# Interface edits in a nanobody designed against Imm1

The nanobody covered a surface of the Pseudonocardiaceae immunity protein Imm1 built mainly from β-strands. Glycines and other small residues left stretches of backbone accessible there, while the adjoining loops supplied several acidic side chains. Every structure and binding effect described here was predicted by computation, not measured.

Target sequence: MTLVAAVPTFRDGVPGGETVDVTNDEDVTRLVELLAQPWADTGSIQTDDAVLDVHVHDRWGYLLYSGEGGYLVTDGDPDSPAVPSEVGFPAGSGLPVERITGALREFVRTRRLPSAVQWRDAG

Starting nanobody: QLQLVESGGGLVQAGGSLRLSCTASGSTFRMGWFRQGPGKEREFVAYILVGSGSTYYADSVKGRFTISRDNAKNTLYLQMNSLKSEDTAVYYCAAGDIDLGGRKVWGKGTRVTVSS

The two are predicted to dock like this:
């Protein structure tokens, strides 16, 4: 079963969006590479029962989970900066990007809240 | 670009009720309510997943507030019962814009004041 990730973009003053079919670990790698681009904003993957928002900036990755069981953000490194964008990630919620890549692979495989990272209440 | 317009705010006495509305001008996949009280950070109130209809509420509003959606009108509602002075805030609607890669969009807000 294929999930679709959606990524807001802003290129040369023009807002837009891209979609990425996400089936396997290699697709997640491509998604993370896309999210790391300076013109990409916070992306999302949704299932029938959940939405996982994903932001990548520098070496930091951030996840926000909306689904059965909560409204949760990654409990990350205290040195990670806030992301004040329209989604908004608090300072201390970022993890090394390879950690959130692993969590993304787990989400794509299981469709459930990833256990590969720690979570805290987002609101 | 998706636009969200909130309405229904106003002045109400503690124990009273209000219903907020948020009409979306485009396709959305997740909608929610947030609020910002005087001198406070914006906080989550509730969300609804458009596909499944699953809902989730902040602990501070569980049992008092109900989020719902009318798909035909593309309108999100927040029924607020048993209002408390602590519920005084500007209430914001938020949604993901399907046409812009799920970009989260915020409304301008509607003010709710709960007098004791």
């Amino acid at each position: 079963m294929t999930l679709v990730a959606a990524v807001p973009t802003f290129r040369d003053g023009v807002p837009g969006g891209e979609t990425v079919d996400v089936t396997n670990d290699e697709d997640v790698t491509r998604l993370v590479e896309l999210l790391a681009q300076p013109w990409a904003d916070t992306g999302s993957i949704q299932t029938d029962d959940a939405v996982l928002d994903v932001h990548v900036h520098d070496r930091w990755g951030y996840l926000l989970y909306s689904g059965e069981g909560g409204y949760l953000v990654t409990d990350g490194d205290p040195d990670s900066p806030a992301v004040p964008s329209e989604v908004g990630f608090p300072a201390g919620s970022g993890l090394p990007v390879e950690r959130i890549t692993g969590a993304l692979r787990e989400f794509v495989r299981t469709r459930r809240l990833p256990s590969a990272v720690q979570w805290r209440d987002a609101g | 670009q998706l636009q969200l317009v909130e309405s229904g705010g106003g002045l109400v006495q503690a124990g009273g009720s209000l219903r907020l509305s948020c009409t979306a001008s485009g396709s959305t996949f997740r909608m929610g309510w947030f609020r910002q009280g005087p001198g406070k950070e914006r906080e989550f109130v509730a969300y609804i997943l458009v596909g499944s209809g699953s809902t989730y509420y902040a602990d501070s509003v569980k049992g008092r507030f109900t989020i719902s959606r009318d798909n035909a009108k593309n309108t999100l509602y927040l029924q607020m019962n048993s209002l408390k002075s602590e519920d005084t805030a500007v209430y914001y609607c938020a949604a993901g814009d399907i046409d812009l890669g799920g970009r989260k969009v915020w409304g301008k807000g509607t003010r709710v004041t709960v007098s004791s």

Residues are numbered sequentially along each chain, not by an antibody scheme, and all edits were in the binder. Initially, its first complementarity-determining region (CDR1) met target Q46, V51, D53 and S66. CDR2 and nearby framework residues lay against target D48–A50 and the stretch from S66 to Y71, while CDR3 reached from target P8 and P15 to D41 and E86.

## CDR1 and the tip of CDR3

The first mutant combined R30D, L100F and R103S. R30 had rested on target V51, paired with D53 and hydrogen-bonded to S66, while L100 lay on target P15 and G16. R103 had touched target P8, bonded to the T9 backbone and formed salt bridges with D41 and E86. The edits likely made the nanobody a far looser binder than the starting design, and it could not be placed reliably. Removing two arginines from acidic partners was a plausible cause, although no edit was isolated.

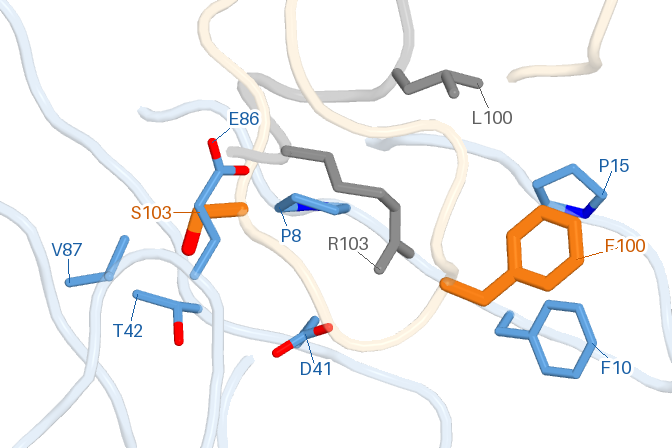
R103S and L100F, with old side chains in gray, new ones in orange and target residues, including P8, P15, D41 and E86, in blue. Throughout, dashed lines are the polar contacts of just the one model drawn; the description keeps to bonds found in a majority of the models.

T28V altered a CDR1 residue with no persistent target contact. With this edit, affinity was expected to increase. Valine made no lasting contact either, so the interface did not explain the gain. This mutant became the parent sequence, the best design so far and the basis for further edits.

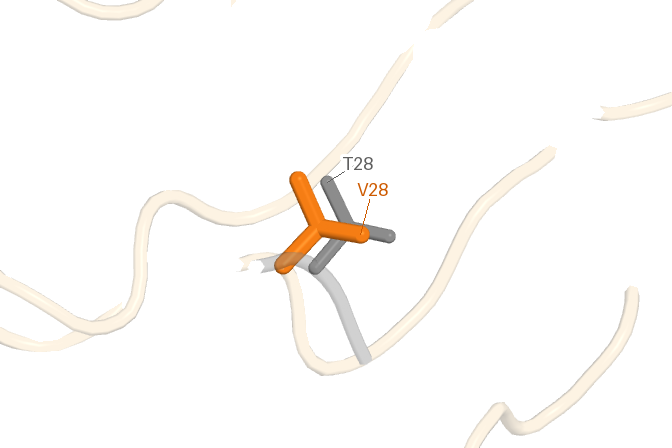
T28V, with no target residue near enough to be drawn.

L100A shortened the leucine lying on target P15 and G16. With alanine in place, predicted binding was far weaker than for the parent sequence, and no dependable arrangement emerged. A methyl group probably could not cover the proline ring and neighbouring backbone as leucine had.

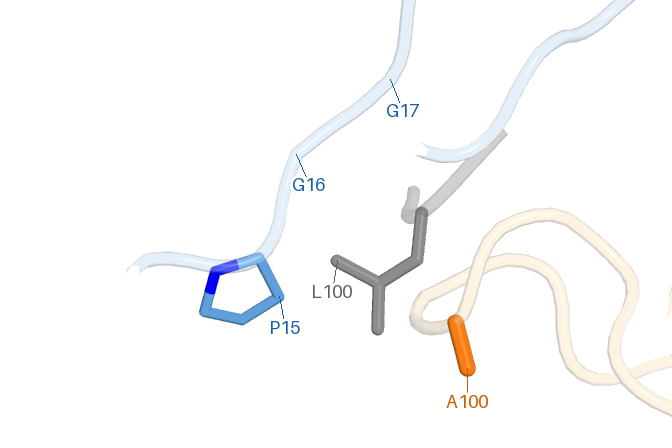
L100A beside target P15, G16 and G17.

F29W, L100W and R103K together changed the residues that met, respectively, target Q46, the P15–G16 patch, and P8, T9 and D41. The computed verdict was greatly reduced binding. The geometry of the complex was left uncertain. The tryptophans may have been too bulky, or lysine may have lacked arginine's ability to bond to several partners at once.

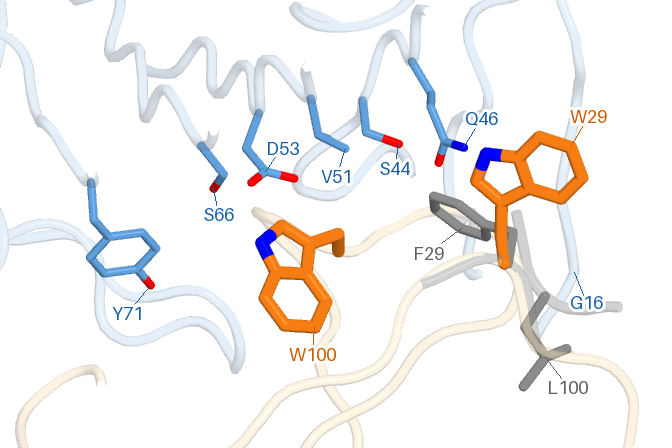
F29W and L100W, laid onto the parent sequence's pose, near target G16, Q46 and V51.

## The flanks of CDR3 and the adjoining framework

K104R replaced a lysine that lay against target E86 and V87. In predicted binding, this mutant underperformed the parent sequence. Arginine kept the E86 contact but lost V87, and binder L49 came away from target A50. Preserving the charge apparently did not preserve the fit in this background.

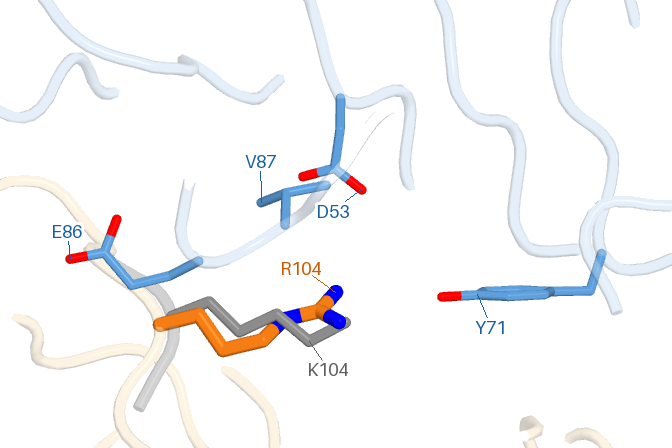
K104R among target D53, Y71, E86 and V87.

I98K put a charge at a CDR3 position with no regular target partner. It likely made the binder neither tighter nor looser. Lysine also stayed out of steady contact, and the edit was not retained.

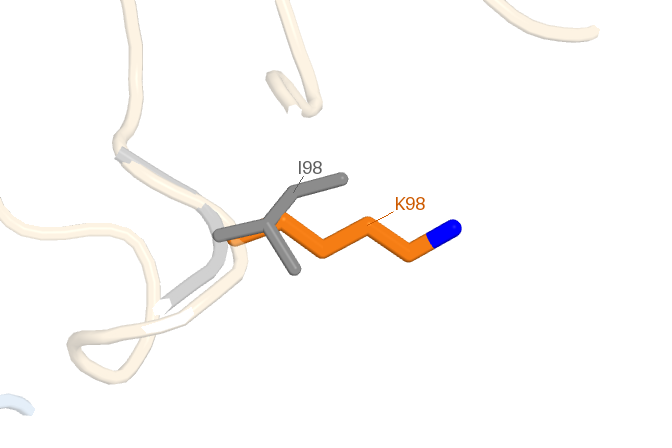
I98K, with no target residue within drawing distance.

The next mutant carried F29G, Y47R and K104Q, at positions that had touched target Q46, S66, and E86 with V87, respectively. Affinity was predicted to decrease. The nanobody bound in a different orientation: G29 grazed target E86, R47 paired with target D53 and leaned on Y71, and Q104 met target Y71 and A122, bonding to the latter backbone to backbone. The new salt bridge apparently did not compensate for losing the original arrangement.

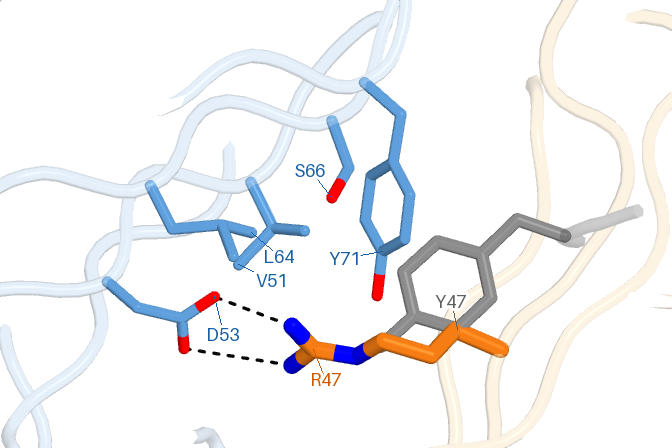
Y47R near target D53, S66 and Y71.

R30S, L49Y and G101W were introduced together. R30 had engaged target V51 and D53, L49 had covered target D49 and A50, and G101 had only skimmed target A6–P8, G16 and G17. With these edits, modelled binding was much weaker than for the parent sequence. No trustworthy placement was found. Loss of the salt bridge to D53 and crowding by the larger rings were both possible causes.

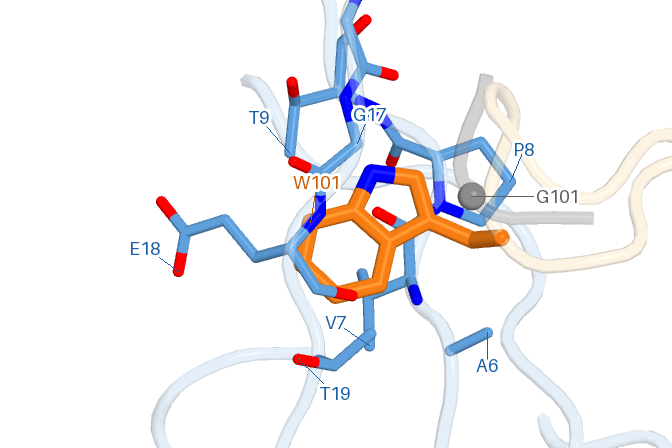
G101W, superimposed on the parent sequence's pose, near target A6–T9 and G16–T19.

K104V put a short, branched side chain in place of the lysine on target E86 and V87. The predicted verdict was sharply reduced binding. Valine still touched both, but the binder shifted and its F44 lost a backbone hydrogen bond with target G123. Lysine's reach or its charge near E86 may have mattered more than contact alone.

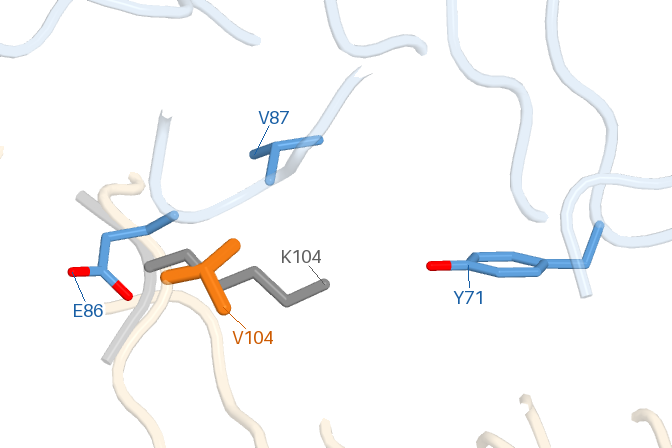
K104V beside target Y71, E86 and V87.

## Around the target's N-terminal strands and central face

G101Y added an aromatic ring where glycine had lightly brushed target A6–P8, G16 and G17. This mutant's computed binding outperformed that of the parent sequence. Tyrosine lay across target P8 and G16–T19, probably benefiting from the flat backbone that glycines expose. The binder shifted, gaining contacts from its F29, R30 and F44 to target V51, S66 and G123, respectively, while losing the F44 backbone bond and the hold of its S52 on target D48. G101Y joined T28V in the parent sequence.

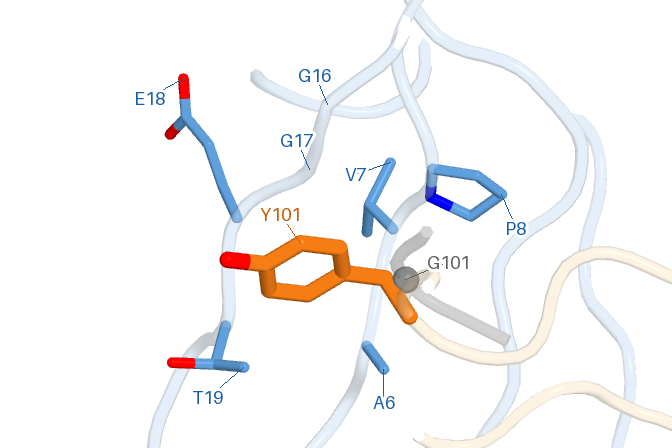
G101Y with target A6–P8 and G16–T19.

I98K, Y101G and K104R then changed the non-contacting isoleucine, the tyrosine on target P8 and G16–T19, and the lysine on target E86 and V87. Together they likely made a far looser binder. K98 found no steady partner, G101 made only glancing contact, and R104 touched both of lysine's partners. The nanobody shifted, gaining some backbone hydrogen bonds but losing contacts from its F29, F44 and Y47 to target V51, G123 and G70. Removal of the ring plausibly contributed, though its share could not be separated.

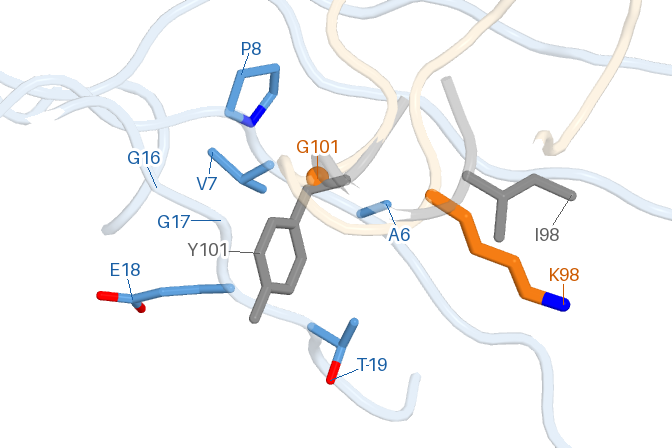
Y101G and I98K, shown with target A6–P8 and G16–T19.

F29I replaced the phenyl ring resting on target Q46 and V51. Affinity was expected to fall. Isoleucine scarcely reached Q46 and lost V51, suggesting that a broad ring was needed to span the two.

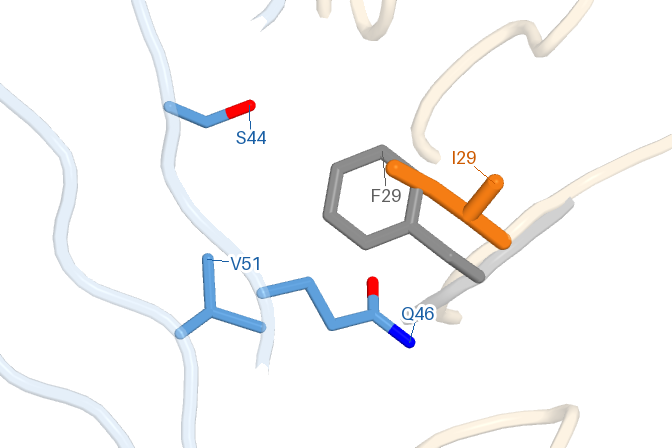
F29I near target S44, Q46 and V51.

K104W exchanged the lysine on target E86 and V87 for an indole. With it in place, predicted binding was far weaker than for the parent sequence. Tryptophan kept both contacts and binder S52 regained its bond to target D48, but binder Y47 lost its bond to target G70 and binder Y56 left target Y71. As with valine, a neutral hydrophobic residue seemed ill suited to this acidic loop.

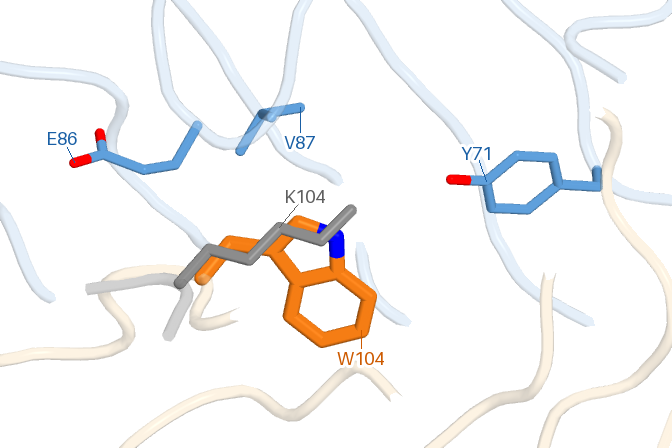
K104W beside target Y71, E86 and V87.

## The CDR3 stem and the tyrosines flanking CDR2

D97A, at a position without stable target contact, was combined with Y101G and K104R, which again altered the residues on the target's N-terminal strands and its E86–V87 loop. The computed verdict was greatly reduced binding. A97 remained unengaged, G101 only skimmed the strands, and binder Y56 lost target G69. R104 touched target E86 and formed a salt bridge with D53, which apparently could not offset the other changes.

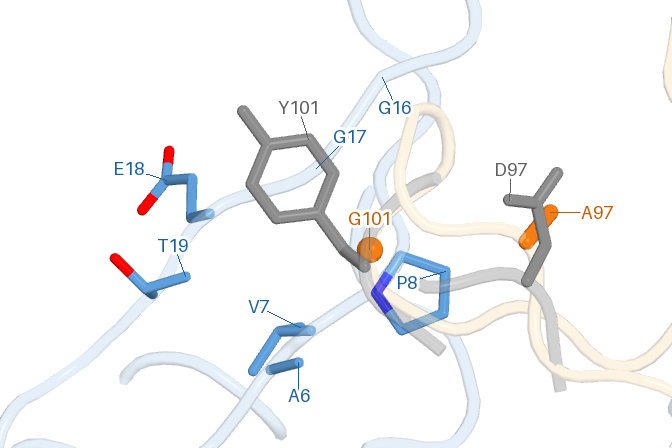
Y101G and D97A, shown with target A6–P8 and G16–T19.

I98K was next tested alone in the parent sequence containing Y101, where isoleucine still had no steady target contact. The mutant's predicted binding fell far short of the parent sequence's. Lysine acquired no partner, and binder R103 even gained a salt bridge with target E86, so the contacts did not explain the loss. The earlier tolerance of this edit seemed to depend on the residue at position 101.

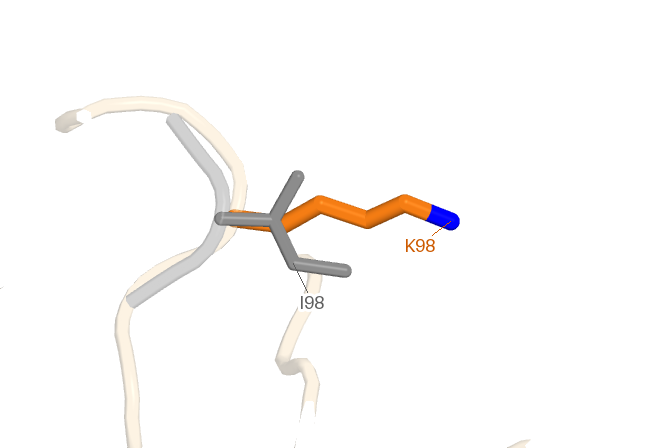
I98K, with no target residue close enough to appear.

Y47W, Y56F and G102K formed another mutant. Y47 had lain on target S66 and Y71 and bonded to the G67 and G70 backbone, Y56 had covered target G69–Y71, and G102 had just reached target S44. The edits likely made the binder far looser, and its position on Imm1 was unresolved. Losing the Y47 hydroxyl or forcing a long side chain into a glycine's space could each have contributed.

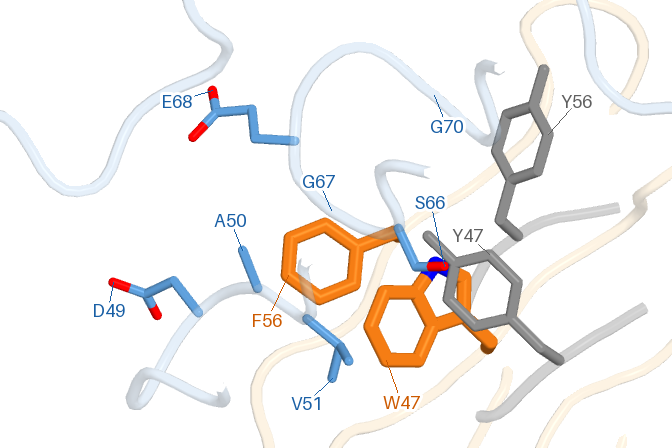
Y47W and Y56F near target D49–V51, S66–E68 and G70.

G96D, at a glycine with no sustained target contact, was combined with Y101G and K104R, replacing the tyrosine on target P8 and G16–T19 and the lysine on target E86 and V87. Affinity was predicted to increase, and all three edits were kept. D96 made no steady contact, but G101 now formed a backbone-to-backbone hydrogen bond with target V7, and R104 rested on target E86. Binder S52 gained a backbone bond with target D48, and binder L100 settled on target G16. This mutant differed from the earlier single K104R mutant only by G96D, which pointed to the aspartate as the decisive change. It may have acted indirectly, by shaping CDR3.

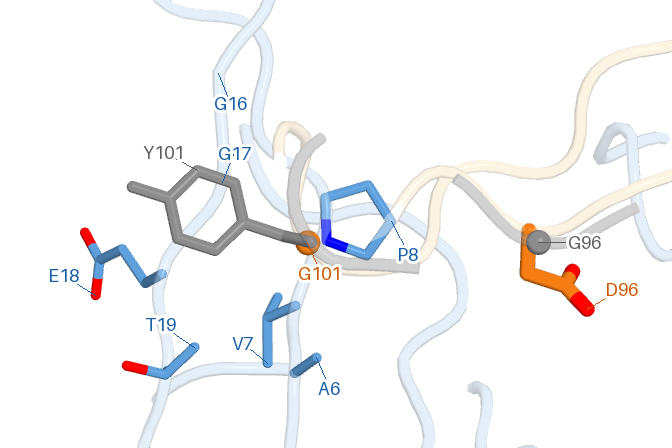
Y101G and G96D, shown with target A6–P8 and G16–T19.

## The interface as a whole

This last mutant was the best design overall and was predicted to bind far better than the starting nanobody. It carried T28V, G96D and K104R, with position 101 restored to glycine.

Final sequence: QLQLVESGGGLVQAGGSLRLSCTASGSVFRMGWFRQGPGKEREFVAYILVGSGSTYYADSVKGRFTISRDNAKNTLYLQMNSLKSEDTAVYYCAADDIDLGGRRVWGKGTRVTVSS

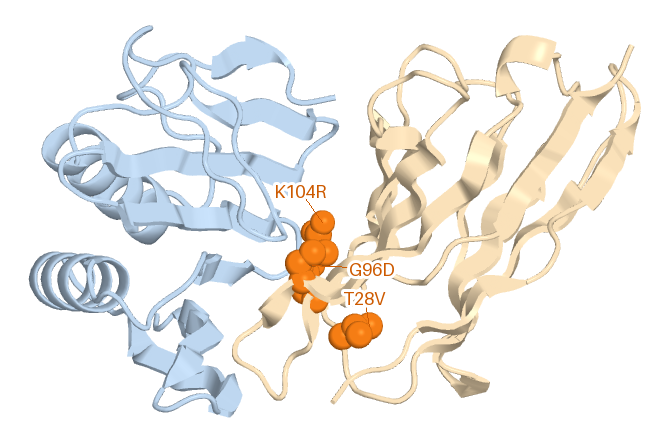
The final complex, with Imm1 in pale blue, the nanobody in pale orange and side chains differing from the start as orange spheres.

The predictions favored a binder that met Imm1's acidic residues with positive side chains: R30 at target D53, R103 at target D41 and the T9 backbone, and a basic residue at position 104 beside target E86, which binder W106 also engaged. Lysine was preferred at 104 in the single-edit comparisons, and arginine appeared in an improved design only alongside D96. Favored packing came from an aromatic F29 on target Q46 and V51, leucines at 49 and 100 on target D49–A50 and G16, and tyrosines at 47 and 56 along target S66–Y71. The evidence for positions 30, 47, 49, 56 and 103 was less direct, since they were edited only in combination.

The target's N-terminal strands accepted either a tyrosine at binder position 101, covering their surface, or a glycine bonding to their backbone when D96 was present. V28 and D96 were favored despite having no steady target contact. The predictions argued against alanine at 100, isoleucine at 29, hydrophobic residues at 104, lysine at 98 alongside Y101, and combinations that removed R30, R103 or Y47.